How does a protein grip a surface where acids, bases and greasy side chains lie close together? Burying hydrocarbon is generally favorable, but a polar group stripped of water needs a new partner. That is the problem posed by the strands and loops of this site on a YdhG-like domain-containing protein from Actinomycetota.

The target: MDEVEKVLAARAPGIAALARRACTLALDVFPDAVVTADADNIGFGAGRGYRGLVFVVTPQRAHVTLGIARGVGLPDPAGLLEGAGKVHRHVKIRGEADLDRPELRALMVAAVSASQ

The starting binder, a nanobody: EVQLLESGGGEVQPGGSLRLSCAASGFLIGLNAVSWYRQAPGKQREWVSTIDWNENIVYAESVKGRFTISRDNAKNTLYLQMSSLRAEDTAVYYCAKEKIDYPGDTPVPDSWGQGTLVTVKP

This is the structural model for those sequences.
């Protein structure tokens, strides 16, 4: 994705690689996602623009943030979700091991199912 | 480059209403957390309200029930509808793009507009 690569090009190589892995996982879980990006964020949703966003991948200085729509209502037995909002939560991705957790994939699948 | 341009300020009587707008460019408000802040003369800038990318909305206690934050993602524009205005609402109002690192971190604005003045007559 050219839009995705533009976001990643502005980041340190380690963060860019991690963010790319997160985006690959998001598309694997949500293959019909429409991708929307700005300079800092990559959104995955049901429609163009901001309609039906399910995931937002945000490369940060020392980690990658995976925002998850309506995360408060999702089953999260491993306690991966963080955040103080009433509706949304996020997962901080600090390394590839975080992306390899089957609990993360299960959480993301639940988020896509809840968005349908 | 990120730009934020506020408009809609003016003078109003107590109990009156105003709608502020903030036109954003250089980023997509639908993918970000964006906020209103205000600064009364001689006081520190204070947070007013935030809306995030999935429309999670929070307000400062002092404006809850009187102010409504909203956005139009197609126009890339943030709004603040102010009603039941009081003299203590007199301030320069600023739009801000938030840098979000979660949780336990306070959101930190990383870009600001120039502000728009709201004056509520005594």
């Amino acid at each position: 994705m050219d839009e995705v690569e533009k976001v990643l090009a502005a980041r340190a190589p380690g963060i860019a690689a991690l963010a790319r892995r997160a985006c690959t996982l998001a598309l694997d879980v949500f293959p019909d996602a429409v991708v929307t990006a700005d300079a800092d964020n990559i959104g995955f949703g049901a429609g163009r623009g901001y309609r039906g966003l399910v995931f937002v991948v945000t490369p940060q200085r020392a980690h990658v943030t995976l925002g998850i729509a309506r995360g408060v209502g999702l089953p999260d037995p491993a306690g991966l979700l963080e955040g103080a909002g009433k509706v949304h939560r996020h997962v901080k991705i600090r390394g590839e091991a975080d992306l390899d957790r089957p609990e993360l994939r299960a959480l993301m699948v639940a988020a896509v199912s809840a968005s349908q | 480059e990120v730009q934020l341009l506020e408009s809609g300020g003016g003078e109003v009587q107590p109990g009156g209403s105003l709608r502020l707008s903030c036109a954003a460019s250089g980023f997509l408000i639908g993918l970000n957390a964006v906020s209103w802040y205000r600064q009364a003369p001689g006081k520190q800038r204070e947070w007013v309200s935030t809306i995030d990318w999935n429309e999670n909305i929070v307000y400062a206690e002092s404006v809850k029930g009187r102010f409504t934050i909203s956005r139009d993602n197609a126009k890339n524009t943030l709004y603040l509808q102010m009603s039941s205005l009081r003299a203590e609402d007199t301030a320069v109002y600023y739009c801000a793009k938030e840098k979000i690192d979660y949780p336990g971190d306070t959101p930190v604005p990383d870009s600001w507009g120039q502000g728009t003045l709201v004056t509520v007559k005594p």

All structures and binding effects here are predicted by computation, and none is measured. Numbering runs sequentially along each chain and follows no antibody scheme. Residues belong to the binder unless marked as the target's.

## Trial 1: P107Y

What happens when P107Y puts a tyrosine into the binder's third variable loop, CDR3? The modelled interaction gets much stronger, and the change is kept. Proline has no lasting contact, whereas tyrosine lies against target K86 and V87 and hydrogen-bonds to the backbone of target H88. Its ring and hydroxyl plausibly suit a loop offering both hydrocarbon and polar groups. The binder also shifts, bringing V58, I100 and Y102 against target K86, H88 and Q60, respectively.

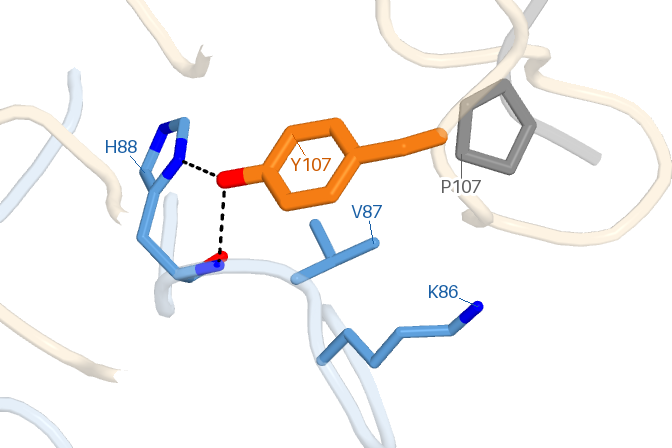
P107Y beside target K86, V87 and H88, with the old side chain gray, the new one orange and target residues blue. The close-ups each come from a single predicted structure, whose polar contacts are dashed; only those that persist from model to model count as bonds in the text.

## Trial 2: N54M and Y107F

Do two greasier side chains help, N54M in CDR2 and Y107F? Predicted affinity is lower than for the best design so far. Methionine keeps contact with target A69 and reaches target H88, but gives up a hydrogen bond to the backbone of target R70. Phenylalanine, lacking the hydroxyl, no longer settles on the target. Either loss could be responsible, and neither change is kept.

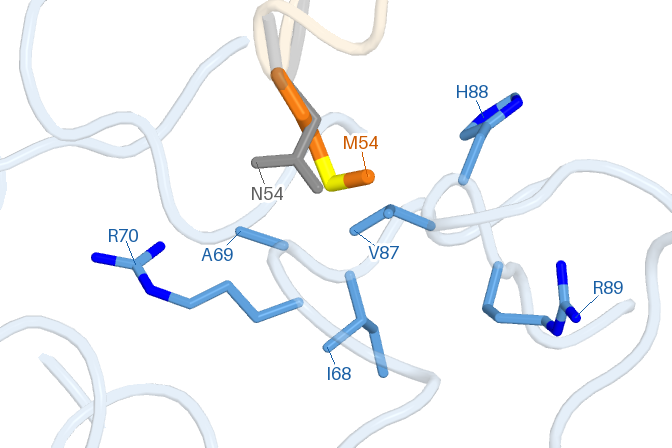
N54M near target A69, R70 and H88.

## Trial 3: I100L and P103D

What about I100L and P103D, both in CDR3? Computed binding goes up, and both are carried forward. Isoleucine touches target V87 and H88, while leucine, branching farther from the backbone, meets target Q60, T65 and V87. Where proline had no steady partner, the D103 backbone hydrogen-bonds to target K92. The backbones of L31, D101 and G104 also gain bonds, although Y102 loses contacts. The loop may fit better, but neither change can be credited alone.

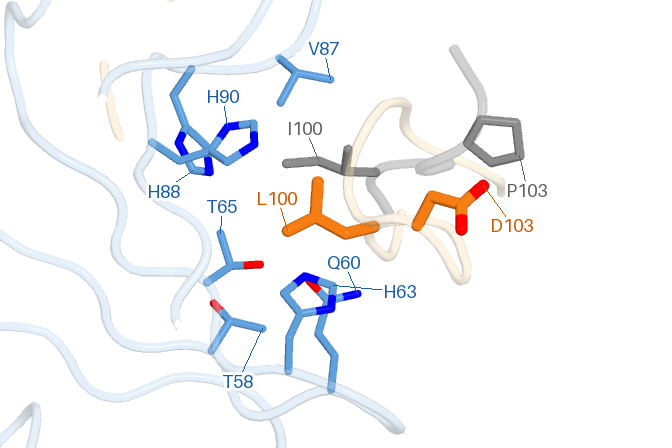
I100L and P103D with target Q60, T65, V87 and H88.

## Trial 4: L100I and Y107E

Suppose L100I restores isoleucine while Y107E adds an acid: what follows? The predicted effect is negative, so L100 and Y107 stay. Glutamate hydrogen-bonds along the backbone of target K86, V87 and H88. However, isoleucine trades leucine's contacts for target H88, which W53 lets go. The new bonds may not repay those losses and the cost of partly burying a charge.

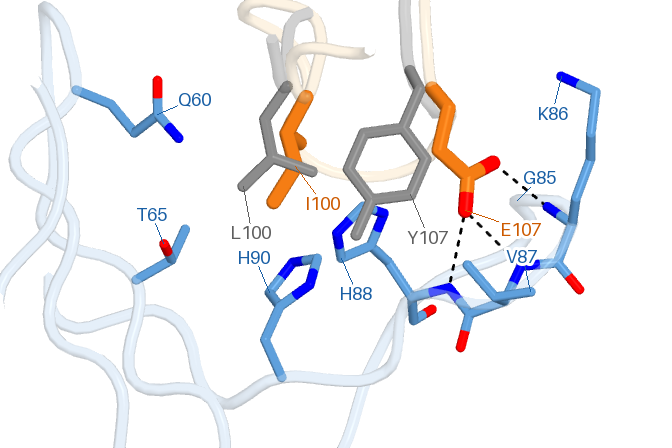
Y107E and L100I with target Q60, T65, K86, V87 and H88.

## Trial 5: G30S

Does G30S, adding a small side chain in CDR1, matter? Predicted affinity is about the same. Glycine grazes target Y50 and L53, and serine rests more fully on that tyrosine, apparently to little benefit. G30 stays.

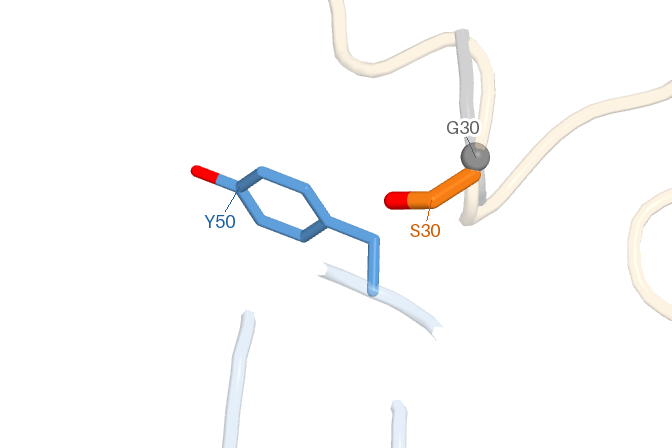
G30S beside target Y50.

## Trial 6: L31Y

How does an aromatic ring fare next door, with L31Y? Computed binding goes down sharply. Leucine nestles against target A37, D38, N41 and L53, with its backbone hydrogen-bonded to target N41. With tyrosine, the binder cannot be placed reliably. The ring may be too bulky, but there are no dependable contacts to confirm it.

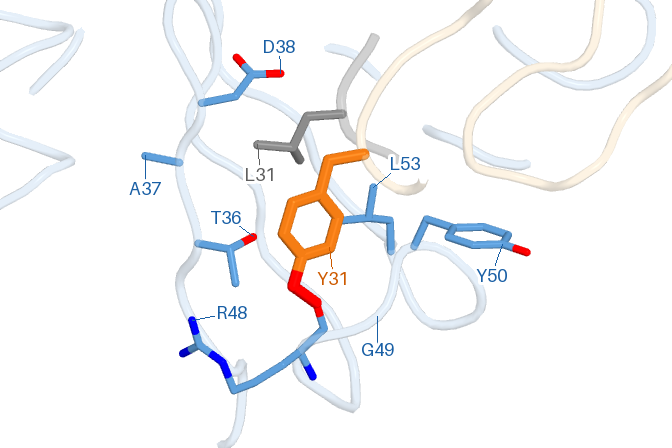
L31Y near target A37, D38, Y50 and L53.

## Trial 7: V58Q

What does the longer, polar side chain of V58Q do in CDR2? The modelled interaction is essentially unchanged. Valine touches target K86, and glutamine adds target G85. This position seems to tolerate either chemistry, and V58 remains.

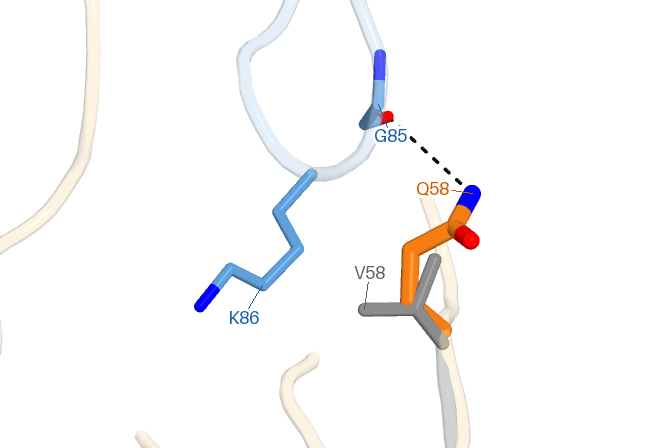
V58Q beside target G85 and K86.

## Trial 8: T50S

And if T50S removes a methyl group from CDR2? The predicted effect is neutral. Both side chains only brush target K86, so there is probably little to gain or lose. T50 is retained.

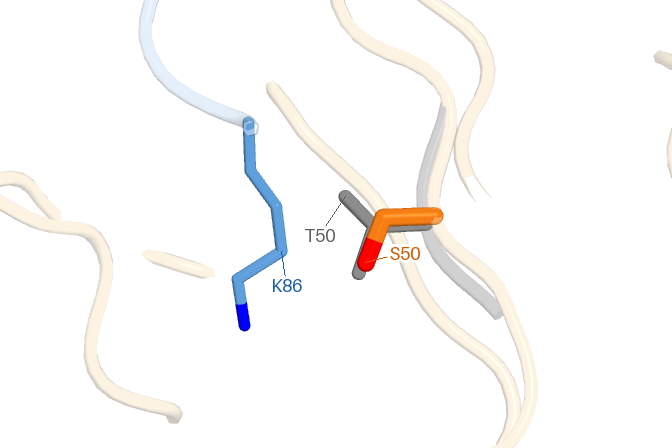
T50S near target K86.

## Trial 9: L31M and L100Q

Can two leucines give way to longer side chains, through L31M and L100Q? Predicted affinity is far lower, and both leucines stay. Methionine preserves the backbone bond to target N41 but exchanges target A37, D38 and L53 for target T36 and I42. Glutamine hydrogen-bonds to target T65 and H90, yet leaves target Q60 and V87, and D101 loses its bond to target Q60. Poorer shape matching at either position could explain the result.

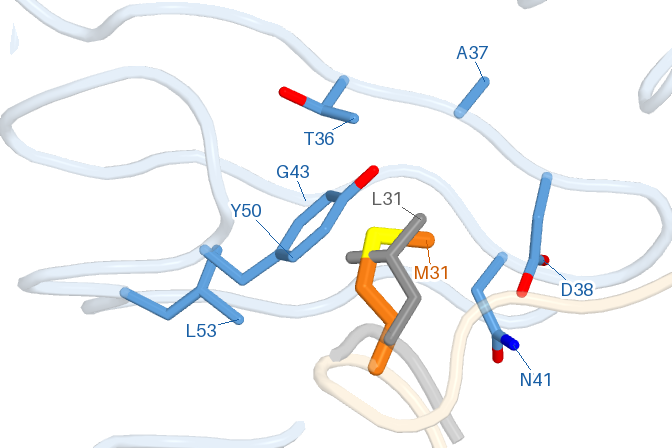
L31M among target T36, A37, D38, N41 and L53.

## Trial 10: Y102D and T106I

What comes of pairing Y102D with T106I in CDR3? Computed binding holds about level, and the pair is not adopted. Aspartate replaces tyrosine's packing against target R61 with a salt bridge, while either residue at 106 merely skims target V87. L100 also loses touch with target Q60, which might offset any benefit from the paired charges.

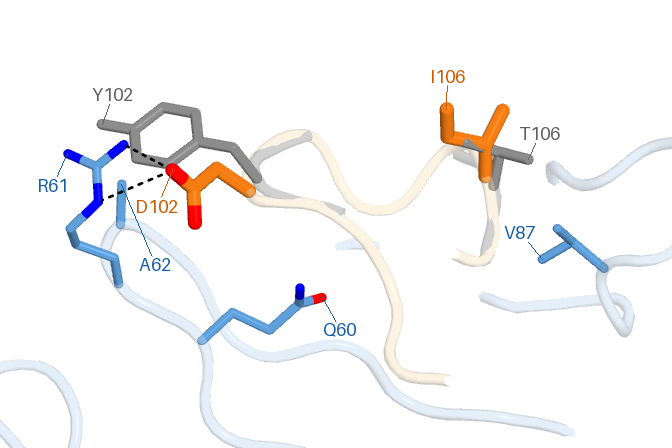
Y102D and T106I with target Q60, R61 and V87.

## Trial 11: W53Y

Is one aromatic as good as another when W53Y alters CDR2? The modelled interaction gets much weaker. Tryptophan spans target L53, V56, G67, I68, A69 and H88, and hydrogen-bonds to that histidine. Tyrosine loses the bond along with target I68 and A69, while L100 and D101 release target Q60. A single ring seems too small for this largely nonpolar patch.

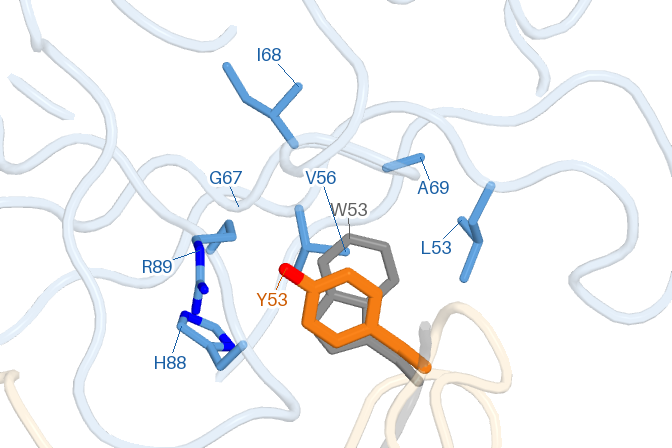
W53Y against target L53, V56, I68, A69 and H88.

## Trial 12: L28I and W53F

What of W53F together with L28I in CDR1? The predicted effect is strongly negative. Phenylalanine gives up the same local contacts as tyrosine did, supporting the inference that the larger ring system matters. Isoleucine keeps leucine's hold on target D38 but loses target Y50, so it may share the blame.

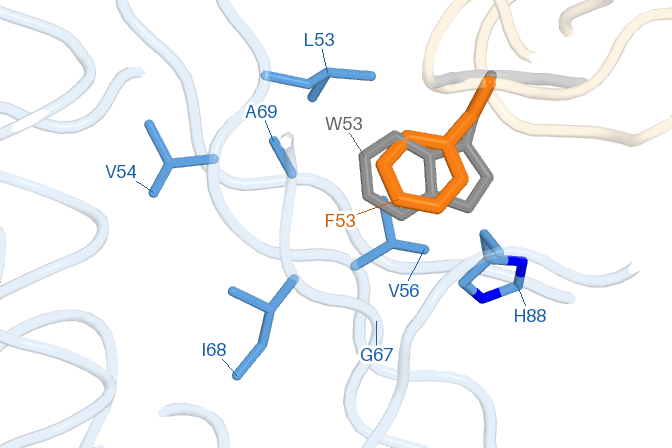
W53F with target L53, V56, G67 and H88.

## Trial 13: N54D and Y102D

How do two added acids fare, N54D and Y102D? Predicted affinity is higher, making this the best design so far. D54 rests on target A69 as asparagine did, D102 turns packing on target R61 into a salt bridge, and D52 gains packing and a hydrogen bond with target H88. Negative charge may suit the nearby arginines, target R61 and R70. Y102D brought no gain alongside T106I, which hints at a role for N54D, but neither is tested alone.

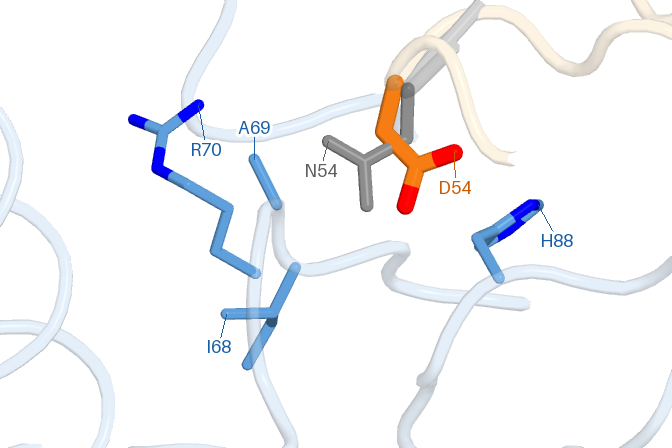
N54D near target A69, R70 and H88.

## Trial 14: L31Q and D52Y

What if L31Q brings an amide to CDR1 and D52Y a ring to CDR2? Computed binding goes down. Glutamine hydrogen-bonds to target T36 and N41 but abandons leucine's packing on target A37 and D38. Tyrosine forfeits aspartate's bonds to target H88 without finding a stable partner, and W47, T50 and N56 lose contacts with target K86 or G85. The added bonds apparently fail to compensate.

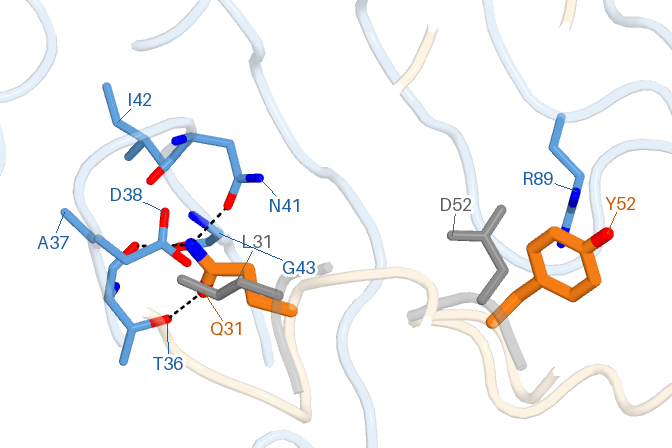
L31Q and D52Y with target T36, A37, D38, N41 and R89.

## Trial 15: L31G and D105E

What results when L31G removes a side chain and D105E lengthens one in CDR3? The modelled interaction becomes far weaker. Beforehand, L31 is seated on the target and D105 forms a salt bridge with target K92, close to the like charge of target E82. Afterward, no trustworthy arrangement emerges, so contacts cannot assign the cause. Lost leucine packing and a floppier CDR1 are plausible suspects.

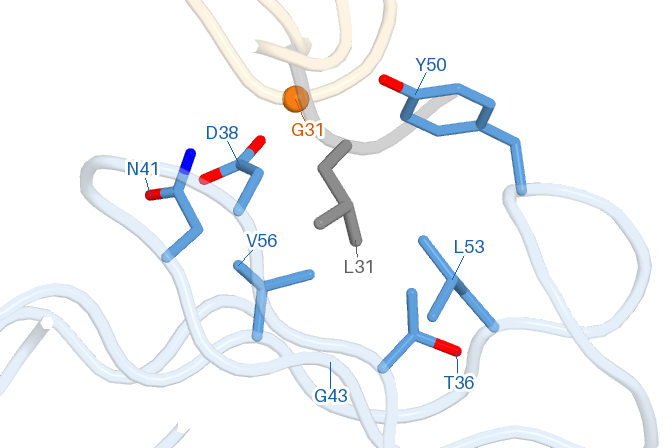
L31G near target D38, N41 and L53.

## Trial 16: L31H and G104E

Where does L31H lead when combined with G104E in CDR3? Predicted affinity is much lower. Histidine hydrogen-bonds to target T36 but, like methionine and glutamine, misses target A37 and D38. Glutamate loses glycine's backbone bond to target H90, and L100 slips off target Q60 and T65. Glycine may permit a loop shape that glutamate resists, though the two changes cannot be separated.

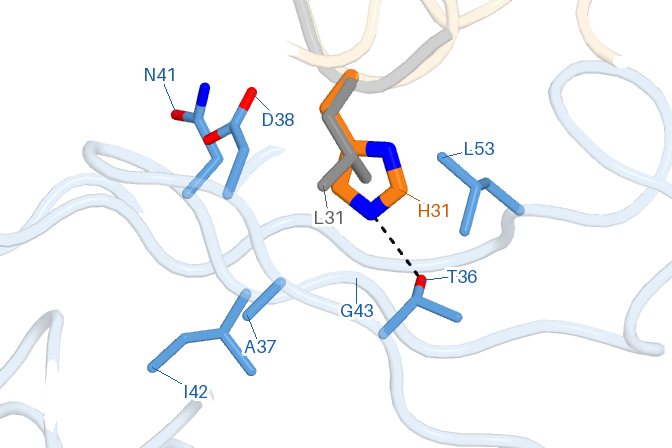
L31H among target T36, A37, D38 and N41.

## Trial 17: L28Y and W53Y

How about tyrosine in both CDR1 and CDR2, through L28Y and W53Y? The predicted effect is negative, and neither is kept. Y28 retains the backbone bond to target D38 but loses leucine's packing there. Y53 hydrogen-bonds to the backbone of target I68, yet covers less of tryptophan's patch and lacks its bond to target H88. Once more, a new polar contact seems insufficient to replace lost fit.

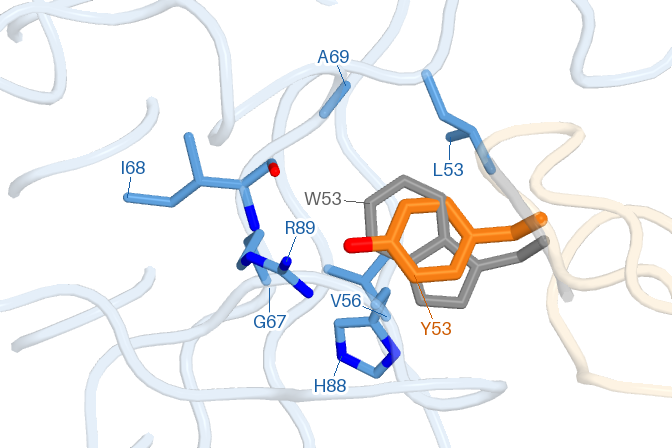
W53Y beside target L53, V56, I68 and H88.

## What does this target want?

The best design overall comes from trial 13. It carries N54D, I100L, Y102D, P103D and P107Y, with a confidently modelled interface and much higher predicted affinity than the start.

Its sequence: EVQLLESGGGEVQPGGSLRLSCAASGFLIGLNAVSWYRQAPGKQREWVSTIDWDENIVYAESVKGRFTISRDNAKNTLYLQMSSLRAEDTAVYYCAKEKLDDDGDTYVPDSWGQGTLVTVKP

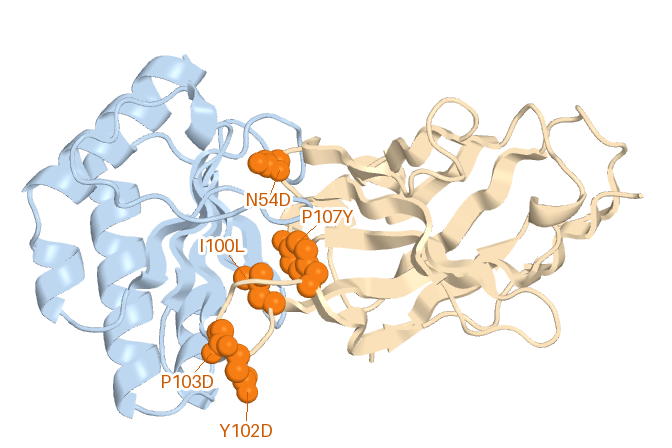
The final complex, with the target pale blue, the binder pale orange and side chains that differ from the start as orange spheres.

The predictions favor two closely fitting nonpolar anchors: leucine at 31, against target A37, D38, N41 and L53, and tryptophan at 53, spanning the patch between target L53 and H88. Every design that replaces either fares worse, although most carry a second change. Nearby, the L28 backbone and N32 supply hydrogen bonds to target D38.

In CDR3, they favor leucine at 100 against target Q60, T65 and V87, and tyrosine at 107 on the loop from target K86 to H88, the one gain traced to a single change. Between these, the preferred backbone bonds to target Q60, K92 and H90. Acids have a place beside suitable partners, with D52 at target H88, D102 at target R61 and D105 at target K92, while D54 arrives as half of a favorable pair.

Positions 30, 50 and 58 appear indifferent to the changes tried. What the predictions discourage is shrinking the ring at 53, reshaping the side chain at 31, or giving up snug packing for extra hydrogen bonds.